# Editing a nanobody against a bacterial FeS cluster biogenesis protein

The target was a bacterial FeS cluster biogenesis domain-containing protein: MQVDNLIQVSAAARQELLRLGGAELRSAGFLRLVVVPGGCTGLTYEMGIDSVQTPFDRLLYKDEELHVVTDGSSFRYLKGLSIDYSADLVKAGFRFLNPNAAASCGCGSSFSAQEEAAG

The starting nanobody, numbered sequentially along its chain: QVQLVESGGGLVQAGGSLRLSCAASGSIKPLYRFGWYRQAPGKQREVVATSYGGIGALYADSVKGRFTISRDNDKNTVDLQMNNLKPEDTADYYCRASQLSYFRRWKKYWGQGTQVTVSS

Predicted complex (target, then binder):
Amino acid sequence: MQVDNLIQVSAAARQELLRLGGAELRSAGFLRLVVVPGGCTGLTYEMGIDSVQTPFDRLLYKDEELHVVTDGSSFRYLKGLSIDYSADLVKAGFRFLNPNAAASCGCGSSFSAQEEAAG
Amino acid sequence: QVQLVESGGGLVQAGGSLRLSCAASGSIKPLYRFGWYRQAPGKQREVVATSYGGIGALYADSVKGRFTISRDNDKNTVDLQMNNLKPEDTADYYCRASQLSYFRRWKKYWGQGTQVTVSS
């Protein structure tokens, strides 16, 4: 049983992540979640599938079917993140509640960072 | 198609310095994990330093304090300043980058390599 997750992933978000990632994510791959410059408020989340880790990687979340990995540069922006998903026809999509954000875009996919901590 | 071309390798005495440069061409998209790996004879390729764009850079412990990575997004280049070189730094040095793709495997690109030899 995995108990040391650094982010929270709701049941709805978990289900949608596994649906989007398909068989590759369920078998040998993992989800790479990172922060990059961009979006309405300066930083944005990006997600992709990977199967090879590096020494700079950090595990954010692990359960029986879903592994979420990030890099050391993104980690300080992602620790404590909660990921939810809404299937609402008007507002369908992932919702990010990020304790590291000073502000978020109305869409929820962009944010500006709070005080820079030592990395 | 992205192409990565390294330059700046050569022979240097221990304690010396070299600056490696890598230029990316063939893409207008931002590159992710744009940095340097190395491979010494008989060893596996290992990460040396990686720039994560505007959110920082990470270094292998063996090079911290001696190597500095710098990235120029306008020129699509990443440089590695290597100071206080040691014989253990002798290796082929490879430039590497990724391009992001939503819920797909990220494309990965490698350069051809440049040789660094540090004599004692």

Every structure and outcome here was predicted by computation, and none was measured.

Design 1. Due to Arg33Ile, the predicted interaction was essentially undisturbed, so the starting nanobody remained the baseline. In CDR1, Arg33 had formed a salt bridge with target Asp50 while sitting near the like-charged target Arg32. Isoleucine made no lasting contact, and binder Tyr32 lost its hydrogen bond to target Asp71. Relief from repulsion may have offset those losses.

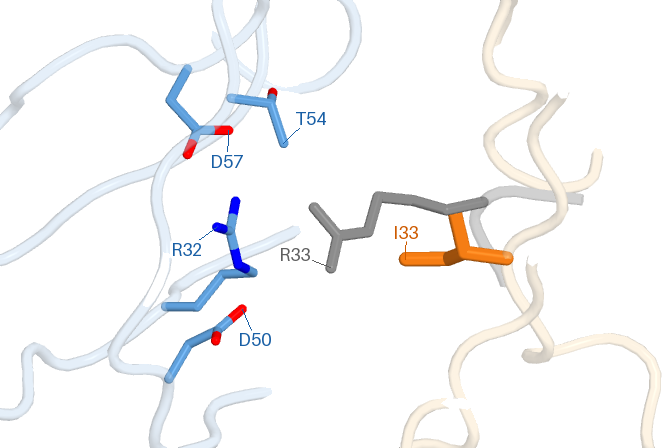
Arg33Ile near target Arg32 and Asp50, with the old side chain gray, the new one orange and target residues blue. Only one of the repeated predictions is pictured each time, with dashes for its possible hydrogen bonds; the text counts only contacts that most of the models share.

Design 2. Benchmarked against the baseline, Tyr32Phe ranked about equally for predicted binding and was not kept. This CDR1 ring gave up its hydrogen bond to target Asp71, but still lay against target Val34 and now reached Val36. The hydroxyl appeared dispensable.

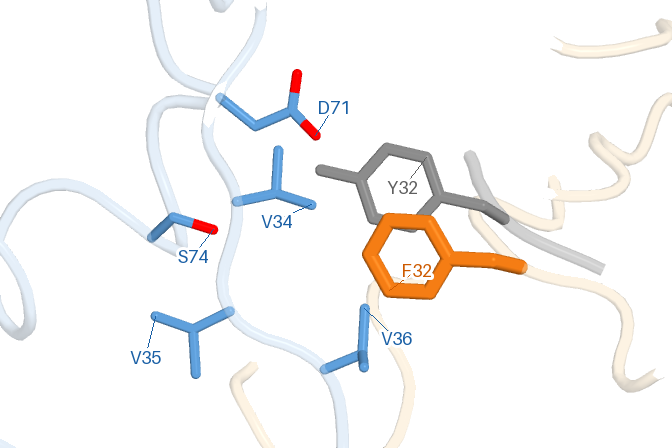
Tyr32Phe with target Val34, Val36 and Asp71.

Design 3. Computed for Tyr59Phe: practically unaltered binding, and so no change of baseline. Either ring at this CDR2 position only grazed target Phe56, suggesting that the hydroxyl added little.

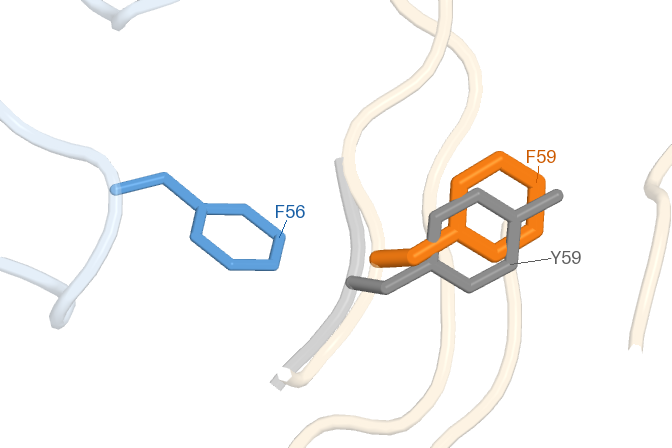
Tyr59Phe beside target Phe56.

Design 4. At first glance, Tyr52Gln seemed to help predicted binding, and it became the baseline. In CDR2, tyrosine had rested on target Asp71 and Ser73; glutamine kept only Ser73. Meanwhile binder Tyr32 settled against target Arg32 and Asp71, and binder Arg33 gained a hydrogen bond to target Thr54. The slimmer polar side chain may have let CDR1 fit more closely.

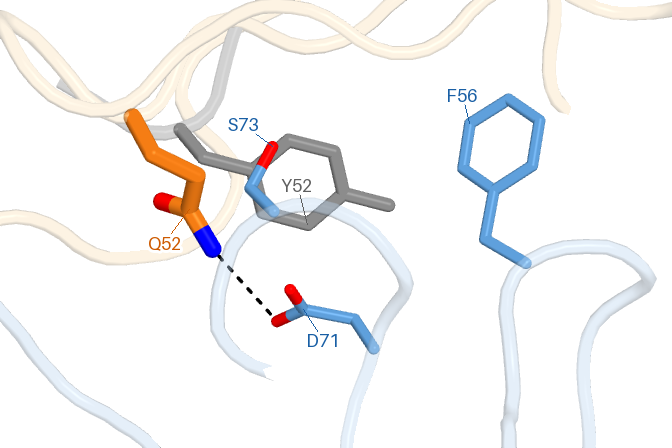
Tyr52Gln with target Phe56, Asp71 and Ser73.

Design 5. When Tyr59Leu was introduced, the modelled complex was weaker, and the edit was dropped. The light touch on target Phe56 disappeared, as did the packing of binder Arg105 on target Glu24. Since phenylalanine had been tolerated, an aromatic ring here may help support the binding pose.

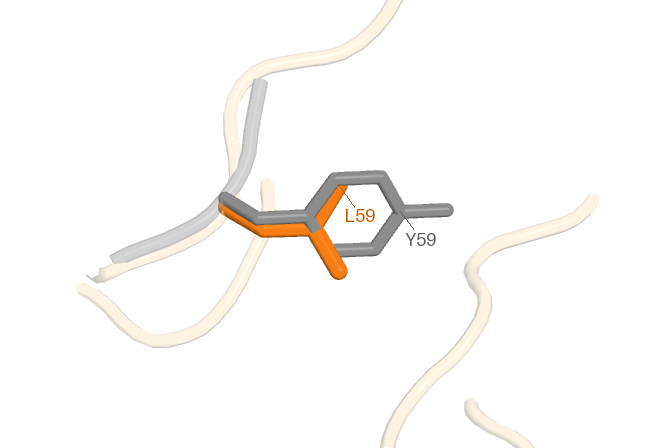
Tyr59Leu, with the old binder laid onto the new pose and no target residue near enough to draw.

Design 6. If I had to sum up the prediction for Tyr102Phe, it would be "far worse", and the baseline stood. In CDR3, tyrosine had only brushed target Leu20, Met47 and Phe94, yet without its hydroxyl the complex could not be modelled with confidence. Such faint contacts did not explain the result.

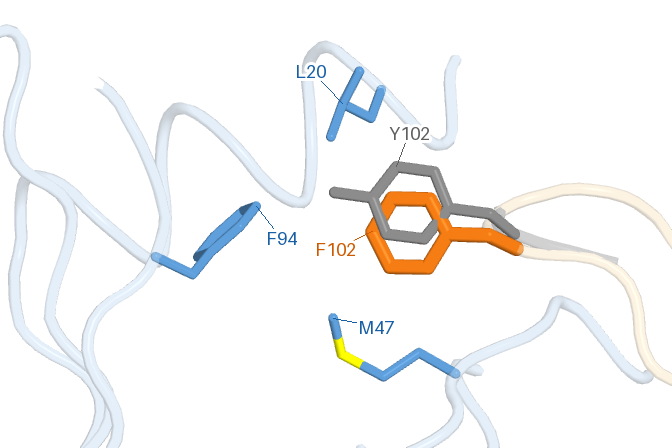
Tyr102Phe near target Leu20, Met47 and Phe94.

Design 7. Due to Ile55Leu, the predicted interaction was undermined, so isoleucine stayed. This CDR2 residue had nestled against target Val35, Ser73 and Tyr77. Leucine kept Val35 and Tyr77 but traded Ser73 for Pro37. The two side chains are equal in size, so the position of the branch probably mattered.

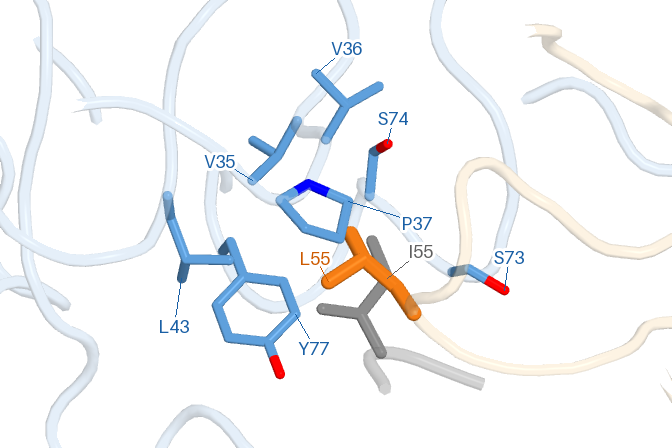
Ile55Leu among target Val35, Pro37, Ser73 and Tyr77.

Design 8. Against the baseline, Trp106Arg ranked far lower for predicted binding and was discarded. The CDR3 tryptophan had covered target Arg32, Val34, Glu46, Met47 and Gly48; with arginine, no reliable pose emerged. Losing the broad ring, and bringing a positive charge near target Arg32, could both have hurt.

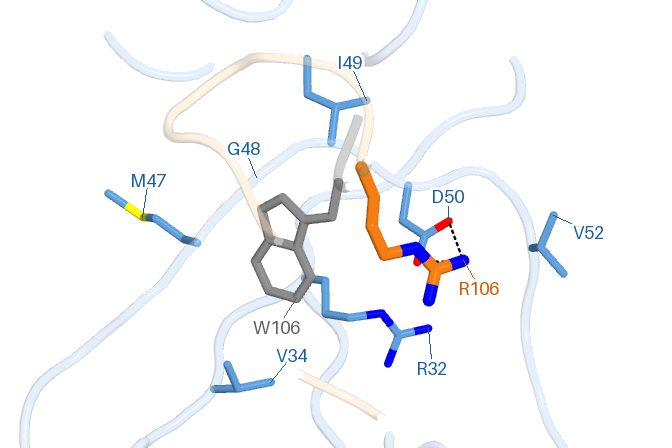
Trp106Arg with target Arg32, Val34, Met47 and Gly48.

Design 9. Computed for Arg33Tyr: tighter binding, which made it the new baseline. Arginine, still near target Arg32, had by now been hydrogen-bonding to target Thr54 and forming a salt bridge with Asp57. Tyrosine instead packed against target Arg32 and Asp71 and hydrogen-bonded to both. Binder Tyr32 shifted off that pair toward target Val36, and binder Arg105 lost its packing on target Glu24. Like isoleucine earlier, tyrosine removed the repulsion, but it also supplied contacts, which likely made the difference.

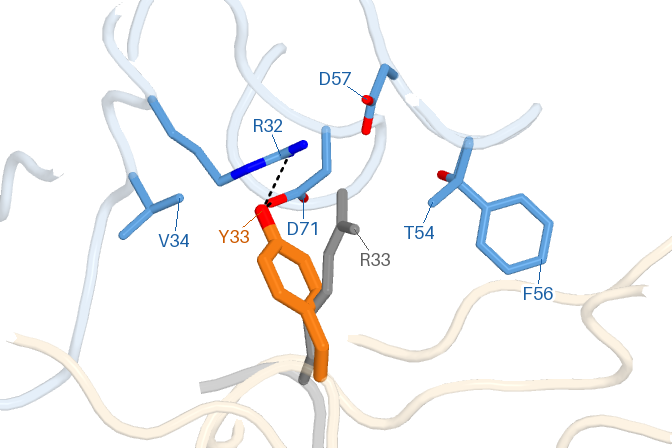
Arg33Tyr with target Arg32, Thr54, Asp57 and Asp71.

Design 10. On a quick look, Thr50Ser seemed neutral for predicted binding, and it was not adopted. Both residues at this CDR2 position leaned on target Phe56, so threonine's extra methyl group appeared unnecessary.

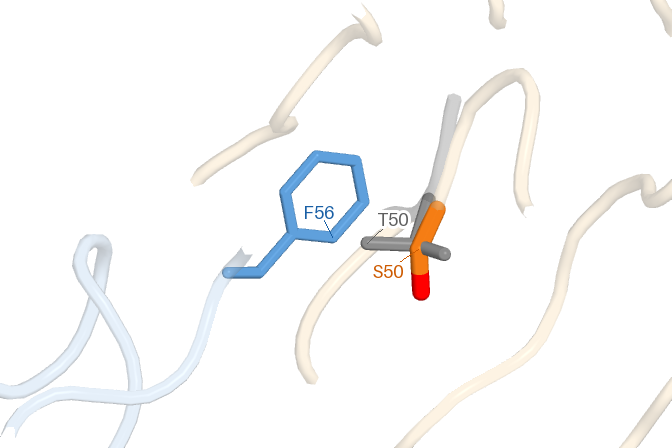
Thr50Ser against target Phe56.

Design 11. When Lys108Ser was introduced, the predicted complex was weaker, so lysine was retained. Its salt bridge from CDR3 to target Asp50 vanished, and the short, uncharged serine found no steady partner. Binder Tyr33 also lost its hold on target Arg32 and its packing on Asp71, hinting that the bridge steadied nearby contacts.

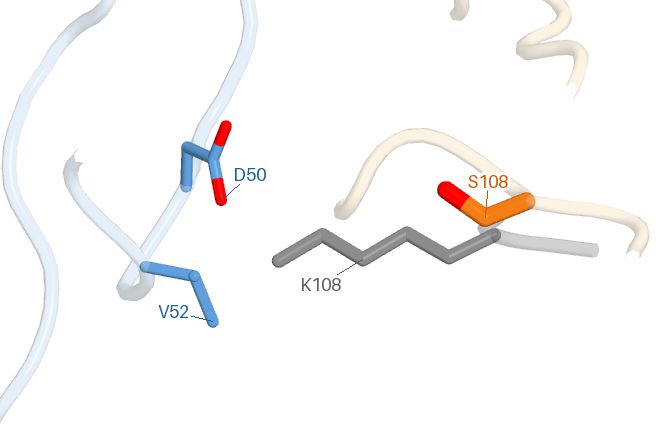
Lys108Ser near target Asp50 and Val52.

Design 12. In a word, the prediction for Arg104Phe was "better", and it became the baseline. In CDR3, arginine had offered only a backbone-to-backbone hydrogen bond with target Ile49. Phenylalanine preserved it and packed against target Leu17, Leu20, Leu31, Met47, Gly48 and Ile49, taking over the leucines from binder Phe103. Binder Tyr33 also reached target Val34, binder Arg105 reached target Ile49, and binder Trp106 gained a hydrogen bond to the backbone of target Arg32. This greasy patch plausibly suited a ring better than a charge.

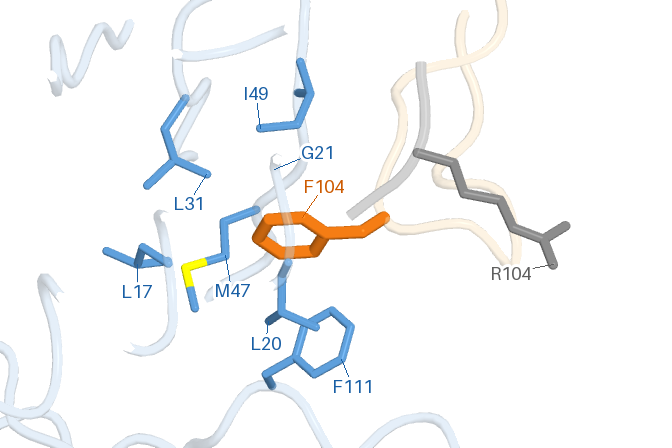
Arg104Phe among target Leu17, Leu20, Leu31, Met47 and Ile49.

Design 13. With Ile55Thr, the predicted interaction was largely undisturbed, and the baseline held. Isoleucine had been touching target Val35, Pro37 and Ser73. Threonine packed on target Val35, Val36 and Tyr77 and hydrogen-bonded to Ser73, while binder Gln52 gained a hydrogen bond to target Ser74. Unlike leucine, threonine shared isoleucine's beta branch and stayed with Ser73, which may explain the tolerance.

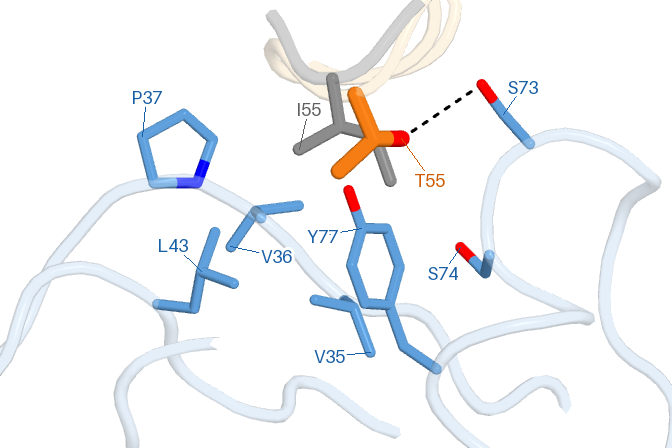
Ile55Thr among target Val35, Val36, Pro37, Ser73 and Tyr77.

Design 14. Benchmarked against the baseline, Ser101Thr ranked about level for predicted binding and was left out. Neither residue at this CDR3 position engaged the target consistently, so the added methyl had little to act on.

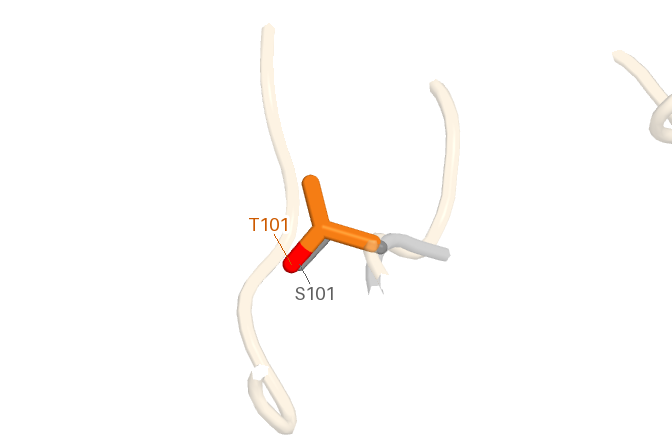
Ser101Thr, with no target residue near enough to draw.

Design 15. Computed for Trp106Gln: far weaker binding, so tryptophan stayed. It had spread across target Arg32, Val34, Glu46, Met47, Gly48 and Asp50, hydrogen-bonding to the backbones of Arg32, Gly48 and Ile49. Glutamine gave no trustworthy pose. Because a neutral replacement fared as badly as a charged one, the missing ring was the likelier cause.

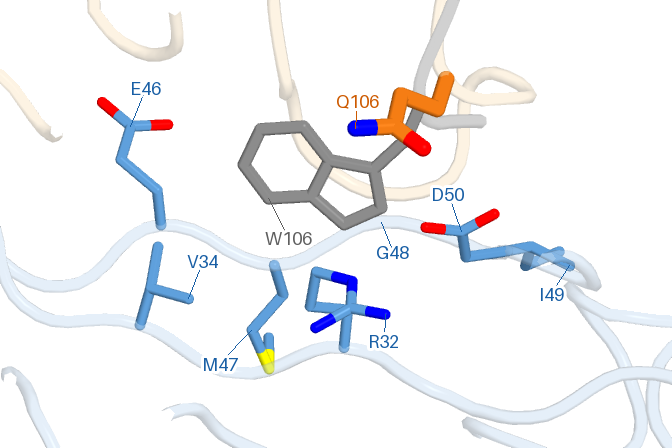
Trp106Gln with target Arg32, Val34, Glu46, Met47, Gly48, Ile49 and Asp50.

Design 16. At first pass, Tyr32His seemed neutral for predicted binding, and it was not carried forward. Tyrosine had packed on target Val34, Val36 and Glu46, hydrogen-bonding to the last. The smaller histidine kept only Val36, and binder Tyr33 lost its packing on target Arg32 and Val34. A new hydrogen bond from binder Gln52 to target Ser74 may have partly compensated.

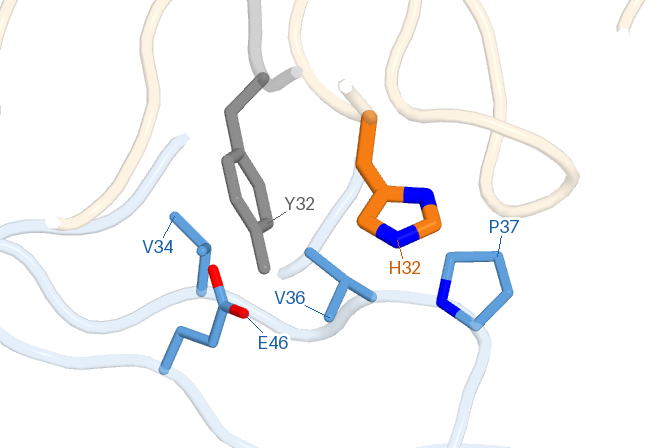
Tyr32His with target Val34, Val36 and Glu46.

The best overall was design 12, combining Tyr52Gln, Arg33Tyr and Arg104Phe. It ranked far above the start for predicted binding, with moderate confidence in its modelled interface.

Its sequence was: QVQLVESGGGLVQAGGSLRLSCAASGSIKPLYYFGWYRQAPGKQREVVATSQGGIGALYADSVKGRFTISRDNDKNTVDLQMNNLKPEDTADYYCRASQLSYFFRWKKYWGQGTQVTVSS

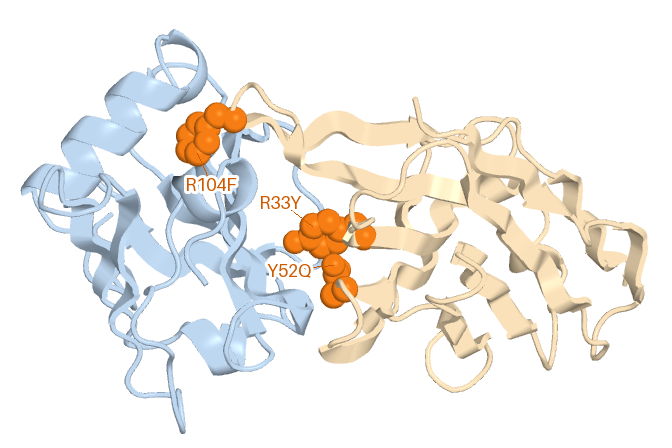
The whole final complex, with the target pale blue, the binder pale orange and side chains that differ from the start as orange spheres.

So what did this target want? The predictions favored an interface anchored by CDR3: phenylalanine at 104 against the target's leucine patch, tryptophan at 106 across the strands bearing target Val34 and Met47, and lysine at 108 paired with target Asp50. Elsewhere they favored tyrosine at 33 beside target Arg32 and Asp71, glutamine over tyrosine at 52, and a beta-branched residue at 55 next to target Ser73. Binder Val47 and Leu58 on target Phe56, and the salt bridge from binder Arg105 to target Glu24, were present at both start and finish but went untested.

Binder positions 32, 50 and 101 tolerated the modest changes tried. The predictions argued against polar replacements for Trp106, removing the charge at 108, leucine at 55 or 59, and stripping the hydroxyl from Tyr102, however peripheral that residue looked.